Side-chain replacements in an antibody Fv directed at glutaredoxin

A lone cysteine marks the site on the target, glutaredoxin. It lies in a loop just ahead of a helix bearing a tyrosine and two adjacent arginines, with a more acidic helix nearby.

Target sequence: MDFPPNQGLDQEEVTEQVEETIADNDVVLFMKGTELMPQCGYSRRALGLISEHREDFETVDVLESLDEYRVALNEHSGWETIPQTYVDGEFVGGSDILAELEERGELAETLNSA

Starting Fv sequence: VH: QVQLVQSGAEVKKPGASVKVSCKASGFTSNLYYIHWVRQAPGQRLEWMGWIFWLNGWTIYDAKFQGRVTITRDTSASTAYMELSSLRSEDTAVYYCARESIYDFKFGVWGQGTLVTVSS VL: DIVMTQSPDSLAVSLGERATINCKSSQSLLYEDYNKNLLAWYQQKPGQPPKLLIYWASTRESGVPDRFSGSGSGTDFTLTISSLQAEDVAVYYCKQSYNLATFGGGTKVEIK

The predicted pose of the binder on its target:
Amino acid sequence: MDFPPNQGLDQEEVTEQVEETIADNDVVLFMKGTELMPQCGYSRRALGLISEHREDFETVDVLESLDEYRVALNEHSGWETIPQTYVDGEFVGGSDILAELEERGELAETLNSA
Amino acid sequence: QVQLVQSGAEVKKPGASVKVSCKASGFTSNLYYIHWVRQAPGQRLEWMGWIFWLNGWTIYDAKFQGRVTITRDTSASTAYMELSSLRSEDTAVYYCARESIYDFKFGVWGQGTLVTVSS
Amino acid sequence: DIVMTQSPDSLAVSLGERATINCKSSQSLLYEDYNKNLLAWYQQKPGQPPKLLIYWASTRESGVPDRFSGSGSGTDFTLTISSLQAEDVAVYYCKQSYNLATFGGGTKVEIK
Repeated sequence: MDFPPNQGLDQEEVTEQVEETIADNDVVLFMKGTELMPQCGYSRRALGLISEHREDFETVDVLESLDEYRVALNEHSGWETIPQTYVDGEFVGGSDILAELEERGELAETLNSA
Repeated sequence: QVQLVQSGAEVKKPGASVKVSCKASGFTSNLYYIHWVRQAPGQRLEWMGWIFWLNGWTIYDAKFQGRVTITRDTSASTAYMELSSLRSEDTAVYYCARESIYDFKFGVWGQGTLVTVSS
Repeated sequence: DIVMTQSPDSLAVSLGERATINCKSSQSLLYEDYNKNLLAWYQQKPGQPPKLLIYWASTRESGVPDRFSGSGSGTDFTLTISSLQAEDVAVYYCKQSYNLATFGGGTKVEIK
């Protein structure tokens, strides 16, 4: 039996990685694409907004296991939409919420909370 | 009141470089992209690349990779597009356009800069 | 790369009549997470930069007359000018913004 082509991670692996990444990092962005090559406008927006207020943060490209990430992230936030941002283990919001926080002048404080 | 004003027309010889400026005014946010788009006579609009104003990140279309450099000078509120190793087929009007990160539309355009490449 | 195909290449329409322009993309432009089609329409008159008419496939930009409307989803999109006016003579371009940006080939609209 041939191994299938690169299909990404299975559900159990993704669920564990999401839990660990959220727990281990102060700020995490789950996004479509990478920090250097964001693949879509909403992930690019979230990346740009976070980058205004933080010099470093963790990014996770969900594309190779998109369905598995949607399920795992839904367990934490109640949402399957990408992108999603987590600060100190807490879900902050998707691309629209980050934009709203920026317009209200609250995003810097939110991203740098203890 | 928001606008992009580009530098004037240029005539260049093959093999030279051109640097077109795009001065932004009336914008209150740094959360936008400046795109560069060109149009050869009678041809379609051709996207060349963008720069994210906040941090200077750039992405170029593969066709121009290696020949195009997009930069910005935040103190002058000006973006630049430099195209090197010019050929006659680079004769075009070059536009800058602003995309806000909020709505993904090219809502504000510069007036265009004609670059003519001829011997 | 996303390929954008417009039809027809040119269109002659009598004043007051409907003009219909089609745009087709090589892949879906629907960003499913936000239920938005990342497709825009631009008008360009000779010697001028493009002017935004429609974004998100069907949302009219501020100041654009009601006779301009956009429709469609996924891979097939339409710009409609319900009652053509003399000032509507121009080339019309669709543009995708799903991944970077790609323009269609343009549709020239003329008065018959």

Every effect described here comes from comparing predicted complexes, so structures and outcomes alike are computed, not measured. Binder residues are marked HC (heavy chain) or LC (light chain), and unmarked residues belong to the target. Numbering runs sequentially along each chain and follows no antibody scheme. Each candidate is made from, and compared with, the incumbent, the best design so far.

With methionine in place of HC Phe104, in CDR-H3, the candidate is predicted to bind about as strongly as the starting design. Methionine rests against Gly41 and Tyr42 just as the ring does, although HC Leu31 loses touch with Glu102. A sizeable nonpolar side chain appears to suffice here, aromatic or not. The starting design remains the incumbent.

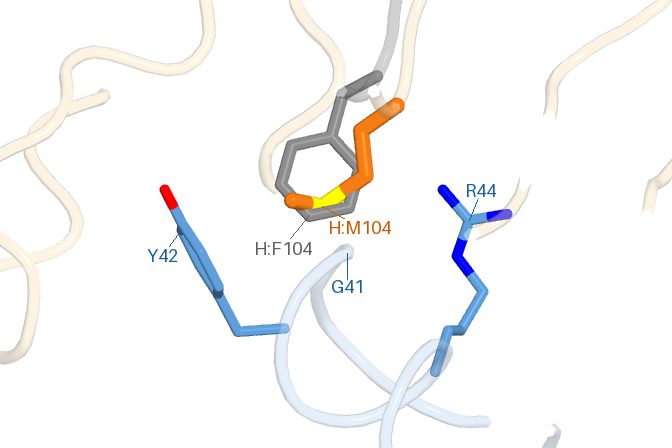
Methionine in place of HC Phe104 is shown beside Gly41, Tyr42 and Arg44, with the old side chain gray, the new one orange and target residues blue. Each close-up shows one of several predicted models, with close polar atoms joined by dashes; the description keeps to bonds found in a majority of the models.

The binding prediction for phenylalanine in place of HC Tyr102, also in CDR-H3, is a gain. The tyrosine lies against Ala99 and forms a backbone hydrogen bond to Arg45. Phenylalanine keeps both interactions and also reaches Leu49, Glu102 and Glu103, while HC Ile101 picks up Gly48. Without the polar hydroxyl, the ring probably settles more closely against the two helices. This candidate becomes the incumbent.

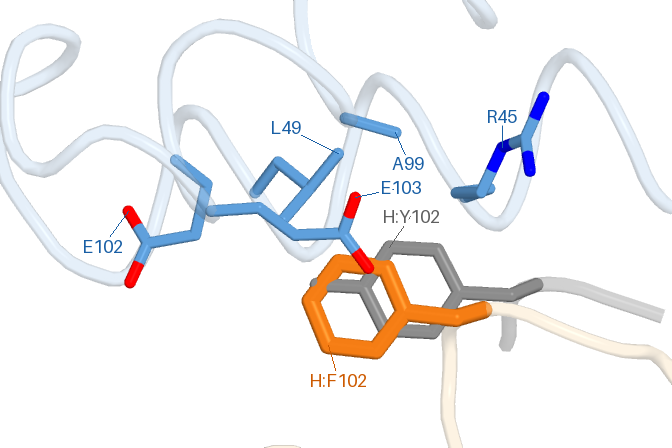
Phenylalanine in place of HC Tyr102 is shown with Arg45, Leu49, Ala99, Glu102 and Glu103.

Given asparagine in place of LC Tyr34, in CDR-L1, the candidate is expected to surpass the incumbent in binding. The tyrosine leans on Tyr42 and Ser95 and hydrogen-bonds to the Ser95 backbone. Asparagine stays against Tyr42 and instead hydrogen-bonds to Tyr42 and Asp96, suggesting that a short amide, able both to donate and to accept, suits this polar spot.

The surroundings rearrange as well. LC Glu32 takes over the salt bridge to Arg70 from LC Asp33, which now lies near the similarly charged Asp96. LC Tyr31 leaves Lys32 and Cys40, and LC Tyr98 meets Cys40. The replacement is carried forward.

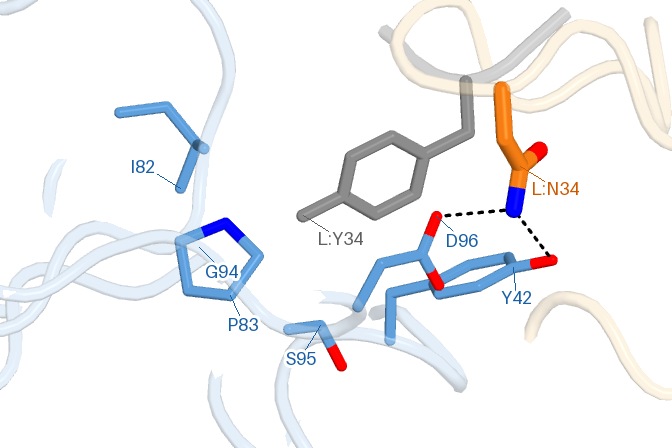
Asparagine in place of LC Tyr34 is shown among target residues including Tyr42, Ile82, Ser95 and Asp96.

Should the binder carry arginine in place of LC Asn99, in CDR-L3, its predicted affinity holds roughly steady. Either side chain lies against Gln39 and hydrogen-bonds to it. The added positive charge forms no salt bridge, which may be why it brings no advantage. The incumbent keeps its asparagine.

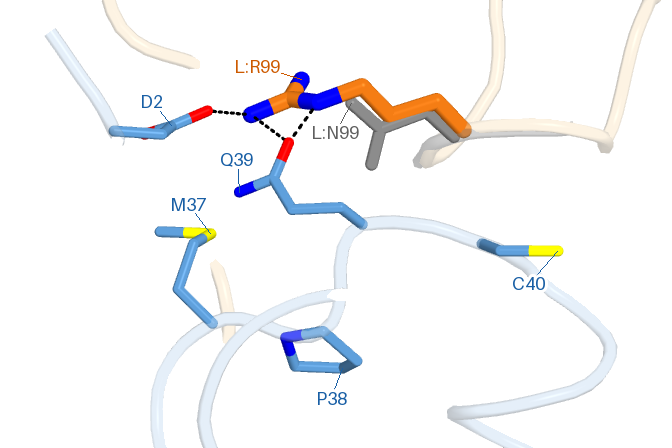
Arginine in place of LC Asn99 is shown with Asp2 and the loop from Met37 to Cys40.

With threonine in place of HC Leu31, in CDR-H1, modelled binding is far weaker than the incumbent's. Leucine spans Glu52 and Glu102, whereas the shorter threonine reaches only Glu102. Elsewhere, HC Ile59 parts from Met37, HC Ile101 from Gly48 and HC Phe102 from Leu49. Renewed LC contacts with Lys32 and Cys40, including a salt bridge from LC Asp33 to the lysine, apparently cannot offset the looser HC fit. The candidate is set aside.

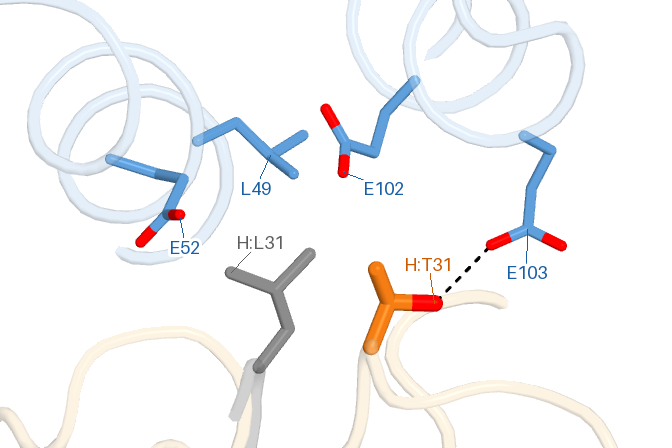
Threonine in place of HC Leu31 is shown with Leu49, Glu52, Glu102 and Glu103.

For lysine in place of HC Phe102, the binding prediction is a loss. Lysine preserves the backbone hydrogen bond to Arg45 and forms a salt bridge with Glu103, but gives up the ring's broad contact with Leu49, Ala99, Glu102 and Glu103. The ion pair seems a poor exchange for that covered surface, even though LC Asp33 no longer crowds Asp96. Phenylalanine stays.

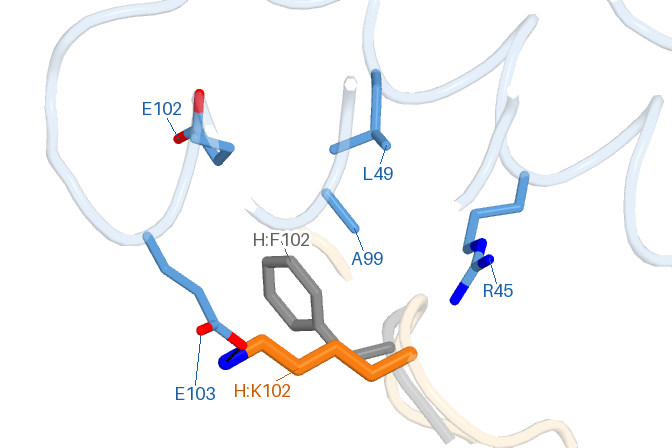
Lysine in place of HC Phe102 is shown with Arg45, Leu49, Ala99, Glu102 and Glu103.

Given lysine in place of HC Leu31, the candidate is expected to fall far short of the incumbent in binding. Lysine forms salt bridges with both of leucine's neighbours, Glu52 and Glu102, and still lies along Glu102. These contacts look favorable and do not explain the loss. One possibility is that stripping water from the charged groups costs more than pairing them returns. The replacement is not kept.

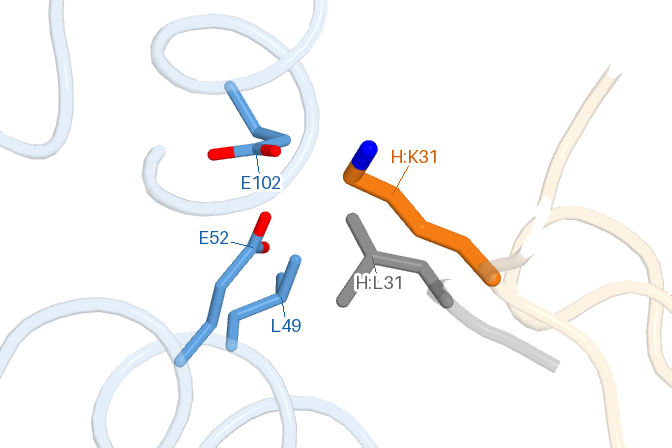
Lysine in place of HC Leu31 is shown with Leu49, Glu52 and Glu102.

Should the binder carry asparagine in place of HC Phe104, its predicted affinity falls steeply. In the incumbent the ring covers Gly41, Tyr42 and Arg45, while asparagine merely grazes Tyr42. HC Leu31, HC Ile59 and HC Ile101 also lose Glu52, Met37 and Gly48, respectively, although LC Tyr31 regains Cys40. Since methionine is tolerated here, the likely requirement is nonpolar bulk over the start of the helix, where glycine leaves room for a close approach. The incumbent stands.

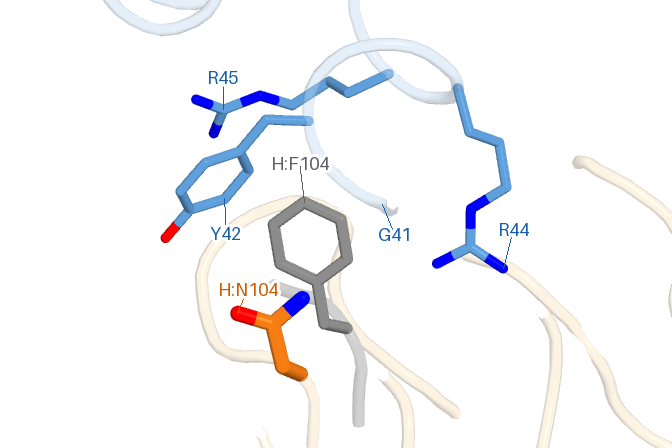
Asparagine in place of HC Phe104 is shown with Gly41, Tyr42, Arg44 and Arg45.

With arginine in place of HC Leu31, the candidate is predicted to bind much less strongly than the incumbent. Arginine lies against Glu102 and forms a salt bridge with it, but leaves Glu52. HC Phe102 loses its backbone hydrogen bond to Arg45 and HC Ile101 its contact with Gly48, while HC Ile59 gains Pro38. As with lysine, matching the glutamates' charge seems no substitute for leucine's compact nonpolar shape. Leucine is retained.

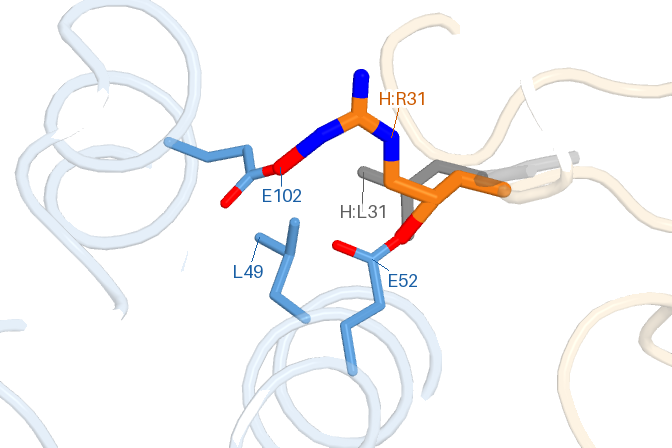
Arginine in place of HC Leu31 is shown with Leu49, Glu52 and Glu102.

The binding prediction for threonine in place of LC Glu32, in CDR-L1, is essentially no change. The glutamate's salt bridge to Arg70 disappears, and threonine makes no lasting contact with the target. LC Asn34 also sits less snugly against Tyr42. The bridge therefore seems to contribute little, as is common for ion pairs that compete with water. The incumbent is unchanged.

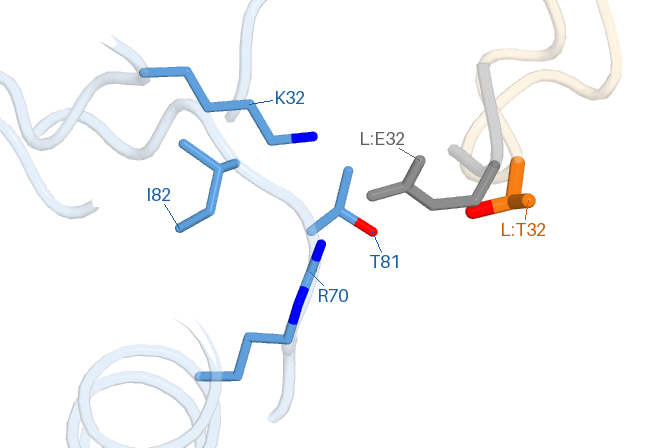
Threonine in place of LC Glu32 is shown with Lys32, Arg70, Thr81 and Ile82.

Given phenylalanine in place of HC Tyr33, in CDR-H1, the candidate is expected to bind more strongly than the incumbent. Both rings rest on Arg44, and the only other difference is that LC Asn34 eases away from Tyr42 while keeping its hydrogen bond. The contacts thus leave the gain unexplained, though removing a hydroxyl that has no partner on the target may make the ring easier to bury. This candidate becomes the incumbent.

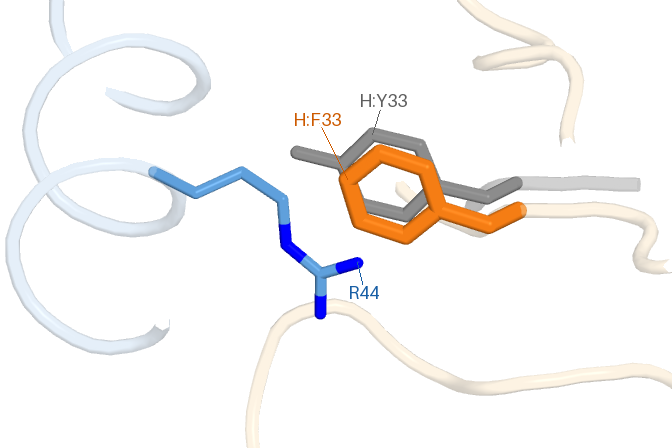
Phenylalanine in place of HC Tyr33 is shown with Arg44.

Should the binder carry aspartate in place of HC Ile101, in CDR-H3, its computed affinity drops sharply. Isoleucine fits against Arg45, Gly48 and Leu49, but aspartate holds no stable contact and the binder shifts on the target. HC Phe102 loses Leu49 and trades its backbone hydrogen bond to Arg45 for simple contact, and HC Leu31 leaves Glu52. HC Asn55 and HC Trp57 now engage Gly48. A carboxylate is probably too costly to bury on this largely nonpolar patch, despite the nearby arginine. Isoleucine stays.

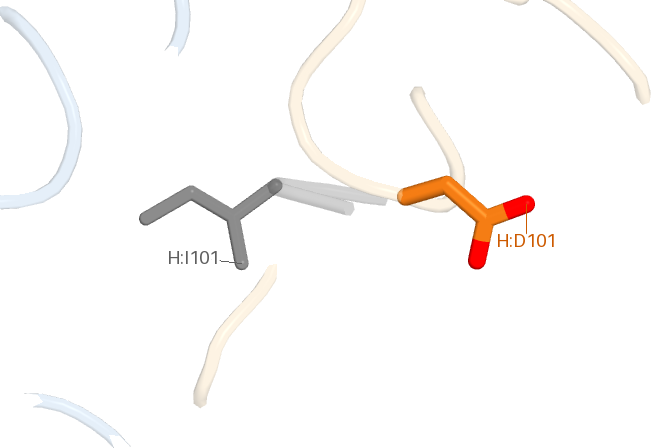
Aspartate in place of HC Ile101 is shown with the old binder laid onto the new pose and no target residue close enough to be drawn.

With serine in place of HC Asn55, in CDR-H2, modelled binding is much weaker than the incumbent's. Asparagine only brushes Ser51, and serine has no persistent contact at all. So small a difference does not account for so large a loss. The asparagine may help shape its loop, but that is conjecture. The candidate is dropped.

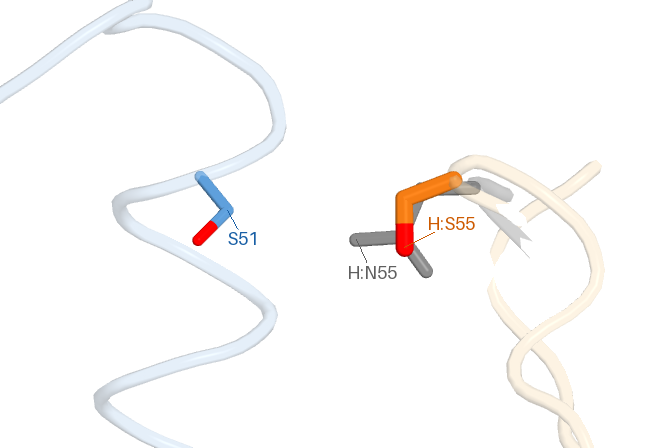
Serine in place of HC Asn55 is shown with Ser51.

For glycine in place of HC Phe102, the binding prediction is a large loss. The ring's contacts with Leu49, Ala99, Glu102 and Glu103 vanish, and the backbone hydrogen bond to Arg45 gives way to a glancing touch. HC Phe104 also leaves Arg45, and LC Asn34 loses its hydrogen bond to Asp96. Glycine probably both empties the space and loosens CDR-H3, which would explain why it fares worse than lysine. The replacement is not adopted.

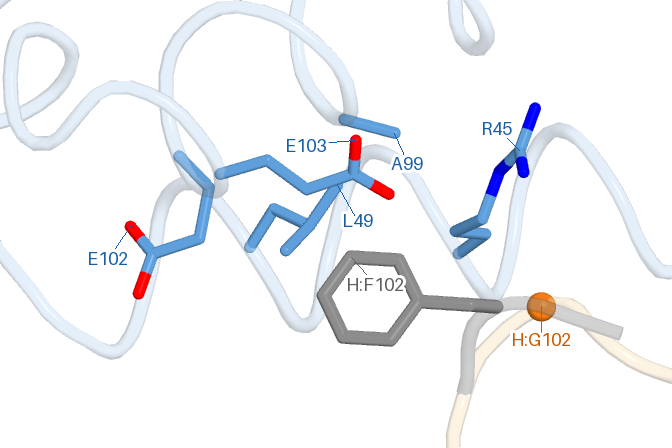
Glycine in place of HC Phe102 is shown with Arg45, Leu49, Ala99, Glu102 and Glu103.

Given serine in place of HC Leu31, the candidate is expected to bind far more weakly than the incumbent. Serine hydrogen-bonds to Glu52 but lacks leucine's close fit across Glu52 and Glu102, and a new contact between HC Ile59 and Pro38 does not make up the difference. Together with threonine, lysine and arginine, it suggests that this position needs nonpolar surface, perhaps against the glutamates' methylene groups. The incumbent is retained.

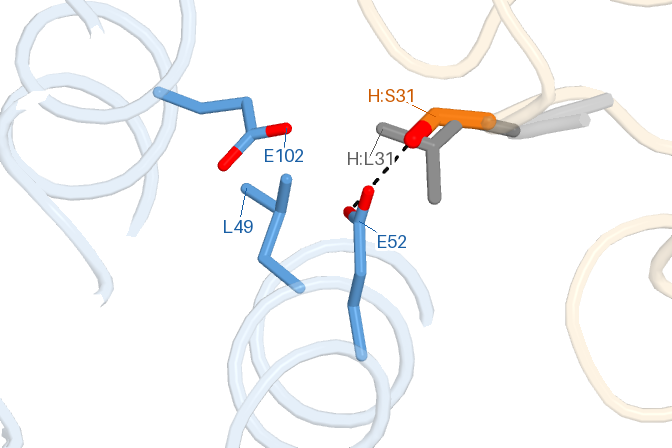
Serine in place of HC Leu31 is shown with Leu49, Glu52 and Glu102.

The best design overall carries phenylalanine in place of HC Tyr102, asparagine in place of LC Tyr34 and phenylalanine in place of HC Tyr33. It is predicted to bind far better than the starting Fv, and its interface is modelled with confidence.

Final Fv sequence: VH: QVQLVQSGAEVKKPGASVKVSCKASGFTSNLYFIHWVRQAPGQRLEWMGWIFWLNGWTIYDAKFQGRVTITRDTSASTAYMELSSLRSEDTAVYYCARESIFDFKFGVWGQGTLVTVSS VL: DIVMTQSPDSLAVSLGERATINCKSSQSLLYEDNNKNLLAWYQQKPGQPPKLLIYWASTRESGVPDRFSGSGSGTDFTLTISSLQAEDVAVYYCKQSYNLATFGGGTKVEIK

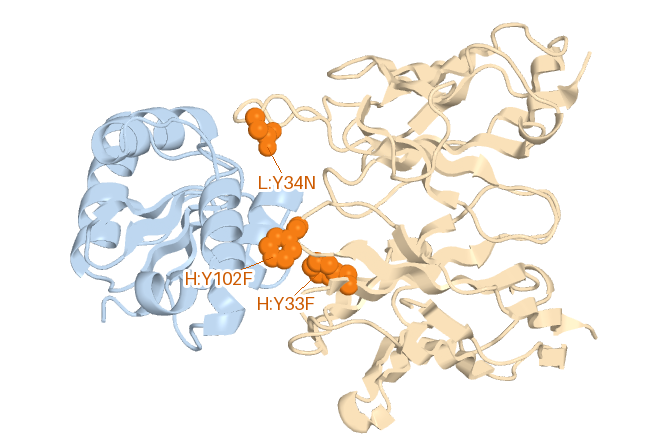
The whole final complex is shown with the target pale blue, the binder pale orange and the side chains that differ from the start as orange spheres.

Against this target, the predictions favor a nonpolar CDR-H3 laid along the helix from Gly41 to Leu49. That means isoleucine at HC 101, phenylalanine at HC 102 reaching across to the acidic helix, and phenylalanine or methionine at HC 104. They also favor leucine at HC 31 between Glu52 and Glu102, phenylalanine at HC 33 on Arg44 and, for unclear reasons, asparagine at HC 55. HC Trp50 and a salt bridge from HC Glu99 also hold Arg44, though neither is tested by replacement.

On the LC side, the predictions prefer a short amide at LC 34 that hydrogen-bonds to Tyr42 and Asp96, while LC 32 and LC 99 tolerate the replacements tried. They argue against small, polar or charged residues at the nonpolar HC positions, even where a charged target residue nearby offers a salt bridge.